The starting design is a 120-residue nanobody set against an ACT domain-containing protein from Thermoflavifilum. Its CDR2 and CDR3 loops make most of the contacts, lying across the target's strands and nearby loops, with help from CDR1 and the framework.

Target: MKKDFSFIVYADNSFGILNRMINAFNRRRIRIRTLMASEDEQNPHTGSAGFILYTTEDMMRKVKPQIEKFIEVDHTHYEEGTTAFYQYLQQLSVEK

Starting nanobody: EVQLVESGGGLVQPGGSLRLSCTTSTSDFSEYSMGWYRQAPGKQRELVASITRKGVARYADSMKGRFTISRDNARNTVFLEMNNLTTEDTAVYYCNARLYLRYGRLENYWGQGTQVTVSS

Folding the sequences together gives this model.
Amino acid sequence: MKKDFSFIVYADNSFGILNRMINAFNRRRIRIRTLMASEDEQNPHTGSAGFILYTTEDMMRKVKPQIEKFIEVDHTHYEEGTTAFYQYLQQLSVEK
Amino acid sequence: EVQLVESGGGLVQPGGSLRLSCTTSTSDFSEYSMGWYRQAPGKQRELVASITRKGVARYADSMKGRFTISRDNARNTVFLEMNNLTTEDTAVYYCNARLYLRYGRLENYWGQGTQVTVSS
């Protein structure tokens, strides 16, 4: 059963990392409903992205480790629903 | 809560070198991304160097290869080797640790700072 998942990524801010993540989702036919990406204000070499992905939990279990294998990716977190995505947006406001 | 203790600051002449250390209070050190920042009087805090938990090091452009960040996970310690120091490097240097939590939160922890003074 497909559901919404929040997927939050913290990574080194290379120009190609966002594209590689989006390509990974596209190759698995994971629908991206929403995307927000941001640089860290205190360290522009780091950044983050939050997604709302529409897919199965089995697919999330596969794509999370695929994304984490990128050397630039420090940490990812996902959970069912949209709550964690909006918490991520609120965290960006606090960091300012 | 993570506590960070910086050491190794002091007074040095221009052209000199210092090695800063930052030791953490947590057994989960390998999960942190670490950084060094500095703040001179009247200026904003600025990044000096960062090192990810996977060992990817980055430097502010103004450091021009004079500084080296490294980490020793066995000793829960991050280092900053500073060479060819000038008076413009005079600042309080702060250790920073970033923790990624399971709810997608990013938490920052800061040390109290160590003074570096470069003067004749």
């Amino acid at each position: 059963m497909k559901k919404d998942f929040s997927f939050i990524v913290y990574a080194d801010n290379s120009f190609g990392i966002l594209n590689r993540m989006i390509n990974a989702f596209n190759r698995r036919r994971i629908r991206i409903r929403t995307l927000m990406a941001s640089e860290d204000e205190q360290n522009p070499h780091t950044g983050s992205a939050g997604f709302i992905l529409y897919t199965t939990e089995d697919m999330m279990r596969k794509v999370k480790p695929q994304i984490e294998k990128f050397i630039e990716v420090d940490h990812t977190h996902y959970e069912e629903g949209t709550t964690a995505f909006y918490q991520y947006l609120q965290q960006l406001s606090v960091e300012k | 809560e993570v506590q960070l203790v910086e050491s190794g600051g002091g007074l040095v002449q221009p052209g000199g070198s210092l090695r800063l250390s930052c030791t953490t209070s947590t057994s989960d050190f390998s999960e942190y991304s670490m950084g060094w920042y500095r703040q001179a009087p009247g200026k904003q805090r600025e990044l000096v160097a960062s090192i990810t938990r996977k060992g990817v090091a980055r430097y502010a452009d103004s450091m021009k290869g004079r500084f080296t960040i490294s980490r020793d996970n066995a000793r829960n310690t991050v280092f900053l080797e500073m060479n060819n120091l000038t008076t413009e490097d005079t600042a309080v240097y702060y250790c920073n640790a970033r923790l990624y939590l399971r709810y997608g939160r990013l938490e920052n922890y800061w040390g109290q700072g160590t003074q570096v003074t470069v003067s004749s």

Numbering runs sequentially along each chain, without an antibody scheme, and every swap is in the binder. All structures and binding outcomes here are computed, not measured in the lab.

The first step combines Ser33→Ala, Arg102→Pro and Arg105→Gly. On the target, Ser33 hydrogen-bonds to Asp74, Arg102 rests on His77 and Arg105 grazes Tyr10. Is the variant better, worse or tied with the start?

Prediction: Worse. No reliable binding position emerges. A lost hydrogen bond or altered CDR3 shape could be responsible, but the swaps cannot be separated. The start remains the running best.

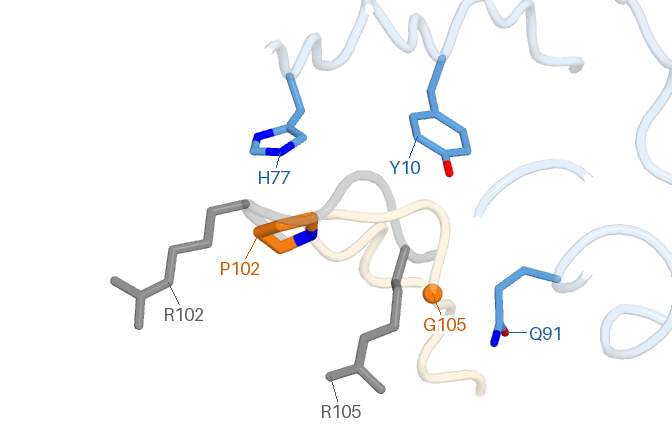
Arg102→Pro and Arg105→Gly near target Tyr10, His77 and Gln91, with old side chains gray, new ones orange and target residues blue. Each close-up shows one of several predicted models, with close polar atoms joined by dashes; a bond that most other predictions lack is treated as absent in the text.

Next come Val56→Ile in CDR2 and Leu101→Tyr in CDR3. Val56 lies against target Ile71, while Leu101 has no lasting contact. Does the pair gain affinity?

Prediction: Yes, modelled affinity improves, and both swaps are kept. Ile56 reaches target Asp12 and Glu72 as well as Ile71, and binder Arg58 gains a hydrogen bond to target Ser14. Tyr101 finds no regular partner, so fuller packing at 56 is a plausible cause, though untested alone.

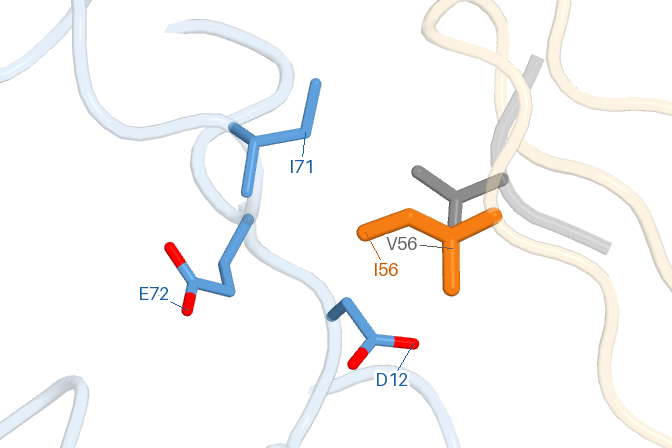
Val56→Ile beside target Asp12, Ile71 and Glu72.

Now take Arg53→Leu, Leu99→Met and Arg102→Asp. Arg53 holds target Asp74 by a salt bridge and a hydrogen bond to its backbone, and touches His75. Leu99 has no stable contact, and Arg102 skims target His77. Is this an upgrade?

Prediction: No, a downgrade, and it is dropped. Leu53 still touches Asp74 without those polar links, and binder Ser33 loses its bond there too. Asp102 only skims His77. Depriving an acidic residue of its partners may explain the loss, though the other swaps could contribute.

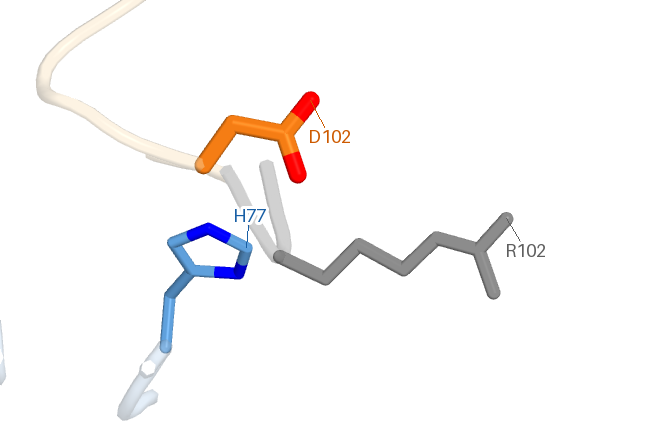
Arg102→Asp beside target His77.

Arg102→Gly, made alone, removes the side chain that brushes target His77. Would it hurt how the binder sticks?

Prediction: No, it is expected to help greatly, and it joins the running best. The Gly102 backbone hydrogen-bonds to target His75, and neighbouring binder Tyr103 gains packing against target Ser6, Phe7 and Ile8. Glycine allows backbone angles that other residues resist, which probably lets the loop settle against the strands.

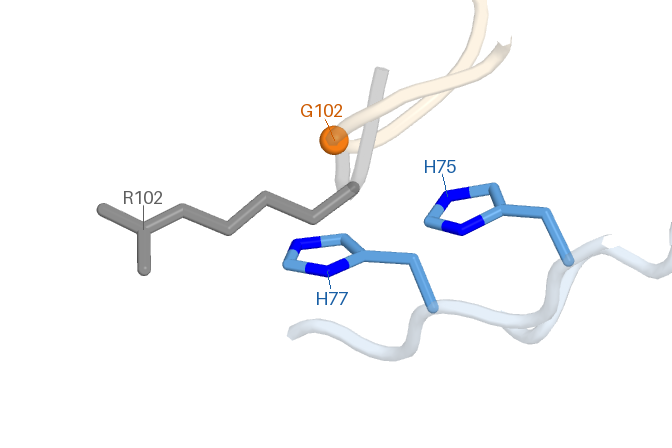
Arg102→Gly with target His75 and His77.

Tyr100→Ile and Tyr103→Ile replace two CDR3 rings. Tyr100 contacts target Tyr10, Thr46 and His75. Tyr103 sits between the target's strands (Ser6, Phe7, Ile8, His77) and a helix (Ala84, Phe85, Tyr88). Is this an improvement over the running best?

Prediction: No, it is on par and is not kept. Ile100 retains Tyr10 and His75, while Ile103 meets target Ile8, His77, Ala84, Gln87 and Tyr88. Branched hydrophobic side chains apparently preserve enough of the packing.

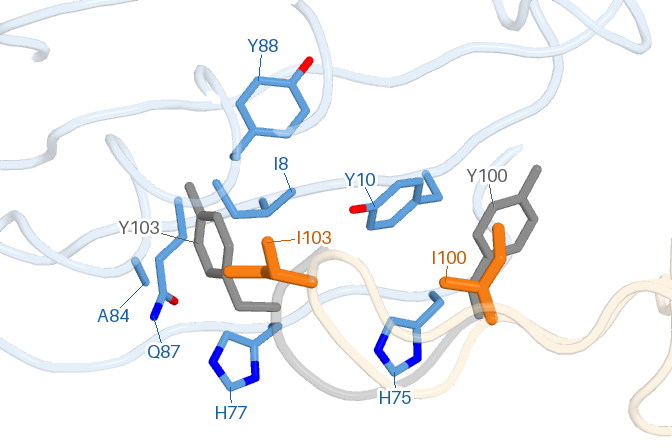
Tyr100→Ile and Tyr103→Ile among target Ile8, Tyr10, His75, His77 and Tyr88.

Arg98→Lys changes a residue that forms a salt bridge with target Asp40 and a hydrogen bond with Gln42. Does it tend to improve or spoil binding?

Prediction: It seems to do neither, so Arg98 stays. Lys98 keeps the Gln42 bond but loses the salt bridge, and binder Tyr37 and Asn108 lose their bonds to Gln42. Those links appear dispensable here, at least with a long, positive side chain in place.

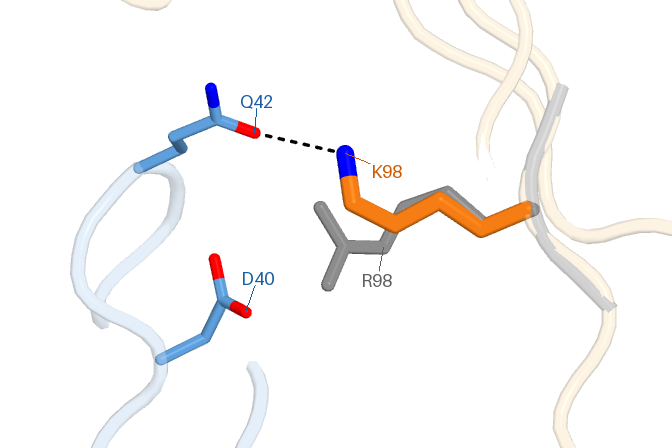
Arg98→Lys with target Asp40 and Gln42.

In CDR2, consider Lys54→Phe with Ile56→Trp. Lys54 hydrogen-bonds to the target backbone at Glu68, Phe70 and Val73, and Ile56 lies against target Asp12, Ile71 and Glu72. Better, worse or a tie?

Prediction: Far worse, and the pair is discarded. The binder can no longer be placed with confidence. Phenylalanine cannot donate lysine's hydrogen bonds, and tryptophan may be too bulky, so either could be at fault.

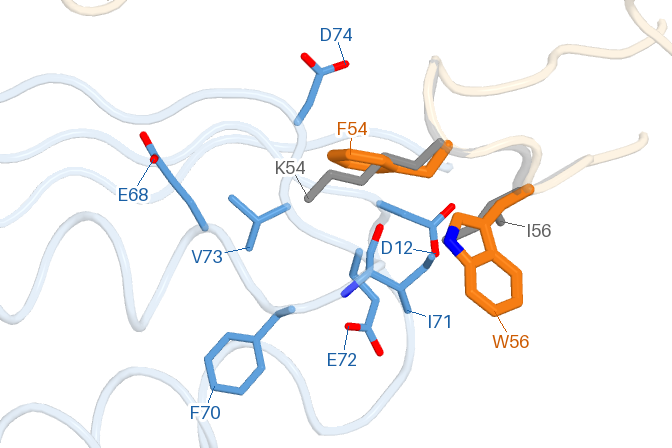
Lys54→Phe and Ile56→Trp, laid onto the earlier design's pose, near target Asp12, Glu68, Phe70, Ile71 and Val73.

Arg58→Tyr alters a residue that pairs with target Asp12, hydrogen-bonds to Ser14 and leans on His45. Is this a gain-of-affinity swap?

Prediction: No, computed affinity falls sharply, and Arg58 stays. The model finds no dependable arrangement for the complex. Since the swap comes alone, it suggests that this site needs arginine's charge and reach, which a neutral ring cannot reproduce.

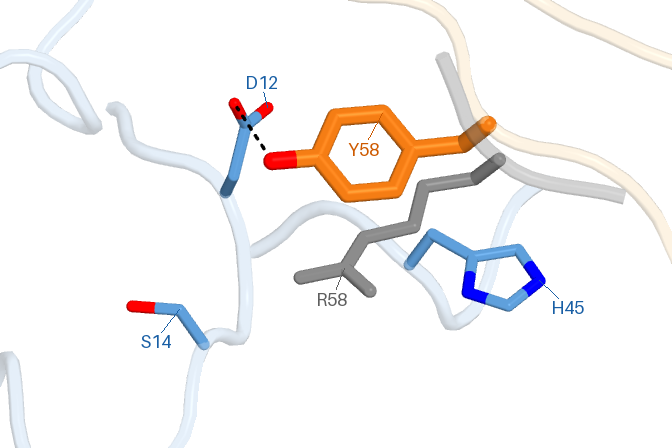
Arg58→Tyr near target Asp12, Ser14 and His45.

Gly102→Ser with Tyr103→Gly shifts the glycine one place along. Gly102 bonds to target His75, and Tyr103 fills the space between the target's strands and helix. Is this an upgrade?

Prediction: No, a downgrade, and neither swap is kept. Ser102 has no persistent contact, and Gly103 only grazes target His77, Glu79 and Ala84. Losing the backbone bond and losing the ring's packing are both plausible costs.

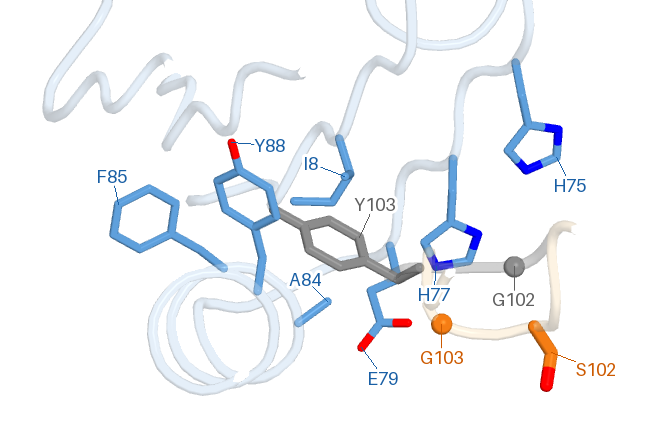
Gly102→Ser and Tyr103→Gly with target Ile8, His75, His77, Ala84 and Tyr88.

Arg98→Tyr puts a ring where arginine engages target Asp40 and Gln42. Would that hurt the binder's grip?

Prediction: Yes, it is predicted to hurt, so Arg98 remains. Tyr98 bonds to target Asn43 and Thr46 instead, while binder Ser33 loses its hydrogen bond and Arg53 its salt bridge to target Asp74. Lysine was tolerated without the Asp40 bridge, so the likelier causes are lost charge, the lost Gln42 bond or a shifted interface.

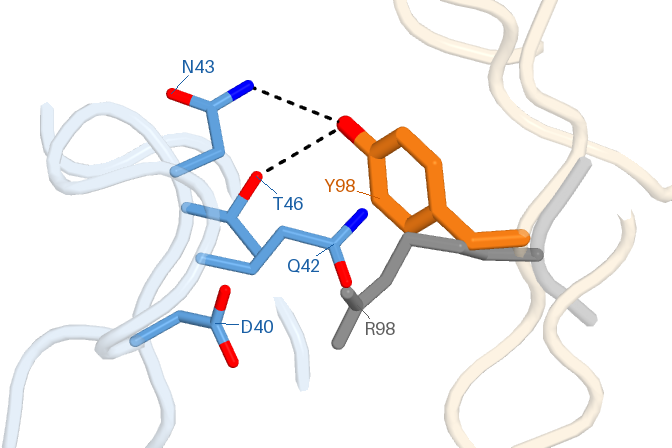
Arg98→Tyr among target Asp40, Gln42, Asn43 and Thr46.

Another step joins Arg98→Lys, Gly102→Ser and Tyr103→Arg. On the target, Arg98 engages Asp40 and Gln42, Gly102 bonds to His75, and Tyr103 occupies the pocket around Ile8 and Tyr88. Does this improve on the running best?

Prediction: No, it is a large step backward and is set aside. Arg103 gains a salt bridge to target Glu79 and hydrogen bonds to His77 and Gln87 but leaves the hydrophobic residues, while Ser102 loses the His75 bond. Lys98 alone was neutral, which points toward the other two swaps: new polar links seem a poor trade for the original fit.

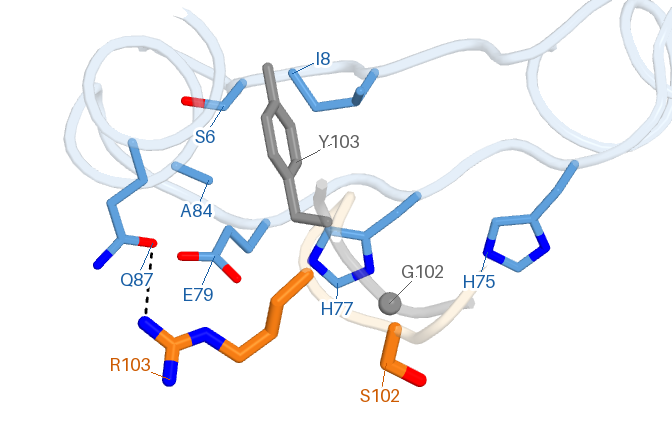
Gly102→Ser and Tyr103→Arg with target Ile8, His75, His77, Glu79 and Gln87.

Now consider Glu31→Lys, Arg105→Gly and Leu106→Arg. Glu31 and Leu106 have no regular target partner, and Arg105 only brushes target Tyr10. Do these swaps tend to improve or spoil binding?

Prediction: They tend to improve modelled binding, and all three are carried forward. Arg106 forms salt bridges with target Asp40 and Glu95, while Lys31 and Gly105 add no contacts. Matching that acidic patch is the most visible explanation, although Arg106 is not tested alone.

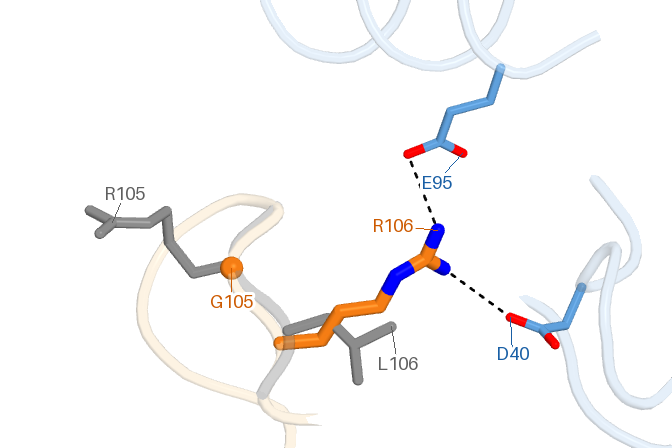
Leu106→Arg and Arg105→Gly with target Asp40 and Glu95.

Ser50→His and Tyr59→Ser both lie in CDR2. Ser50 hydrogen-bonds to target Asn43, and Tyr59 lightly touches target His45. Would you tag this variant better, worse or tied?

Prediction: Worse, so the running best stands. His50 keeps the Asn43 bond and Ser59 still grazes His45, but binder Tyr37 and Asn96 lose hydrogen bonds to target Gln42. The larger histidine may nudge that target loop, though the local contacts do not settle the cause.

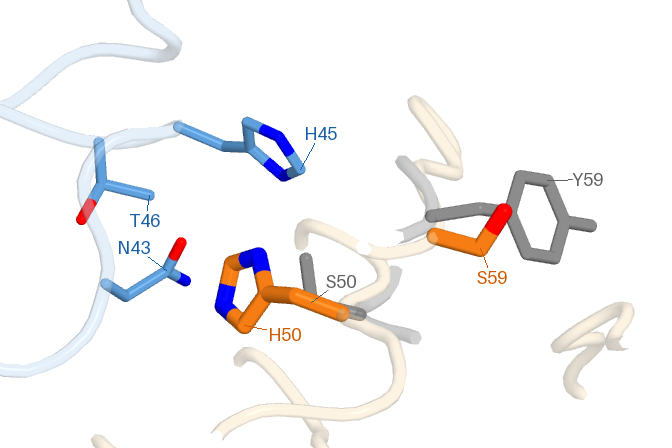
Ser50→His and Tyr59→Ser near target Asn43, His45 and Thr46.

Tyr103→Met puts a flexible hydrophobic chain where the ring spans the target's strands and helix, from Ser6 and Ile8 across to Tyr88. Does affinity rise?

Prediction: No, predicted affinity drops steeply, and Tyr103 stays. Met103 touches target His77, Glu79 and Ala84 but misses Ser6, Phe7, Ile8, Phe85 and Tyr88. Isoleucine kept Ile8 and Tyr88 in the earlier tie, so shape appears to matter as well as hydrophobicity.

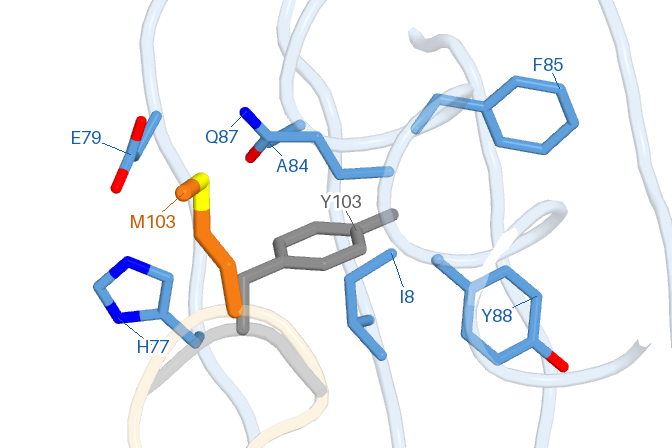
Tyr103→Met among target Ile8, His77, Glu79, Ala84, Phe85 and Tyr88.

Tyr101→Leu comes with Gly102→Lys. Tyr101 skims target His75, to which the Gly102 backbone hydrogen-bonds. Is the pair an upgrade?

Prediction: No, a severe downgrade, and it is dropped. Both new residues make only glancing contact with His75, and the backbone bond disappears. This fits a preference for glycine at 102, although Leu101 may share the blame.

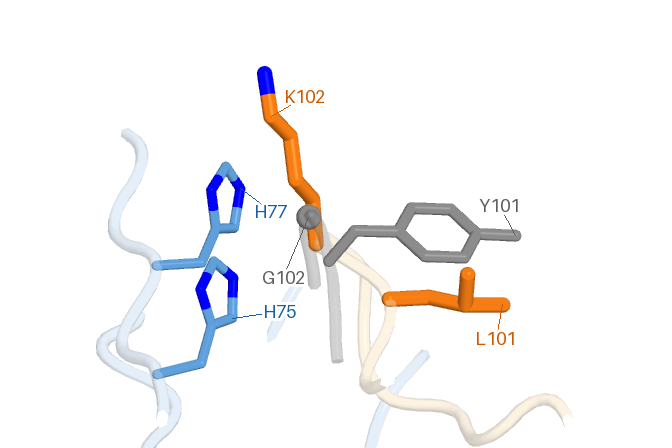
Tyr101→Leu and Gly102→Lys beside target His75 and His77.

Take Lys54→Leu, Arg98→Pro and Arg106→Leu together. Lys54 bonds to the target backbone at Glu68, Phe70 and Val73. Arg98 engages target Asp40 and Gln42, and Arg106 bridges target Asp40 and Glu95. Would these swaps hurt binding?

Prediction: Yes, they are expected to hurt badly, and none is kept. No trustworthy pose results. Three positive side chains become nonpolar and proline may distort CDR3, but each swap's share is unknown.

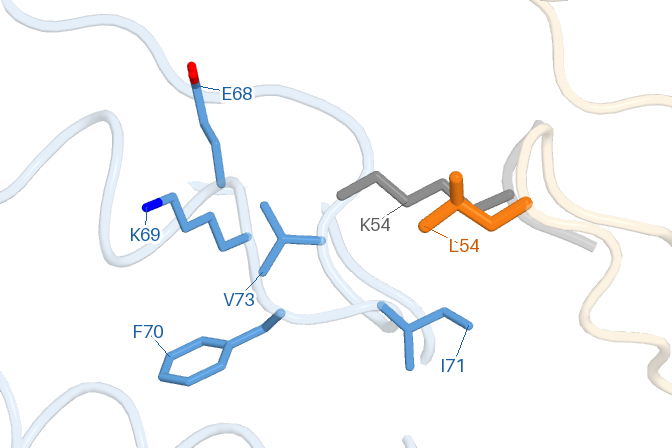
Lys54→Leu, laid onto the earlier design's pose, near target Glu68, Lys69, Phe70, Ile71 and Val73.

Tyr103→Phe removes the hydroxyl from the ring lodged among target Ser6, Phe7, Ile8, His77, Ala84, Phe85 and Tyr88. Is it an improvement over the running best?

Prediction: No, a step backward, so tyrosine stays. Phe103 keeps much of the pocket but trades target Phe7 and Phe85 for Tyr78, Glu79 and Gln87. Binder Ser33 and Tyr100 also lose contacts with target Asp74. The hydroxyl may help seat the ring, though no hydrogen bond from it is seen.

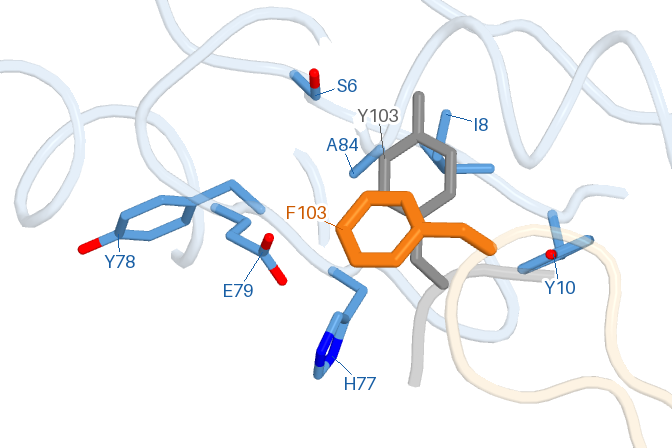
Tyr103→Phe with target Ser6, Ile8, His77, Tyr78, Glu79 and Ala84.

The overall best design carries Glu31→Lys, Val56→Ile, Leu101→Tyr, Arg102→Gly, Arg105→Gly and Leu106→Arg. It is predicted to bind far better than the start, with a confidently modelled interface.

Final nanobody: EVQLVESGGGLVQPGGSLRLSCTTSTSDFSKYSMGWYRQAPGKQRELVASITRKGIARYADSMKGRFTISRDNARNTVFLEMNNLTTEDTAVYYCNARLYYGYGGRENYWGQGTQVTVSS

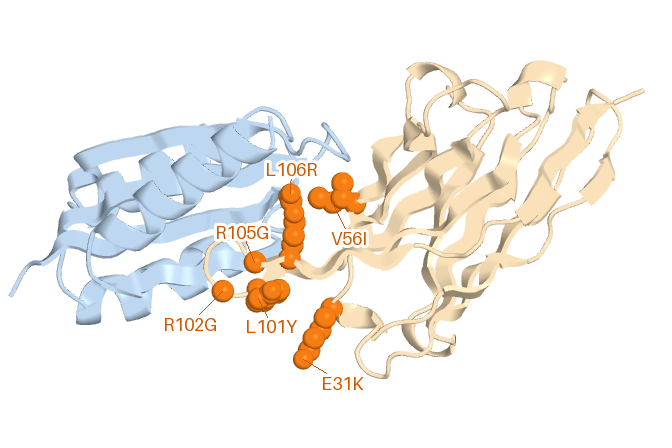
The whole final complex, with the target pale blue, the binder pale orange and side chains that differ from the start as orange spheres.

Against this target, the predictions favor a CDR3 with glycine at 102, whose backbone bonds to target His75, and tyrosine at 103, filling the pocket between strands and helix. Isoleucines at 100 and 103 are tolerated together. At 103, phenylalanine fares worse than tyrosine and methionine far worse.

They also favor positive side chains facing the target's acids and backbone oxygens: binder Arg58 at Asp12, Arg53 at Asp74, Arg106 at Asp40 and Glu95, and Lys54 at the backbone of Glu68, Phe70 and Val73. Of these, only Arg58 is tested alone. Binder position 98 accepts arginine or lysine next to target Gln42, while grouped swaps suggest isoleucine at 56 and a small serine at 50.

The changes to avoid, by these predictions, are restoring a side chain at 102, withdrawing position 103 from target Ile8 and Tyr88, and replacing the binder's positive anchors with aromatic or nonpolar residues.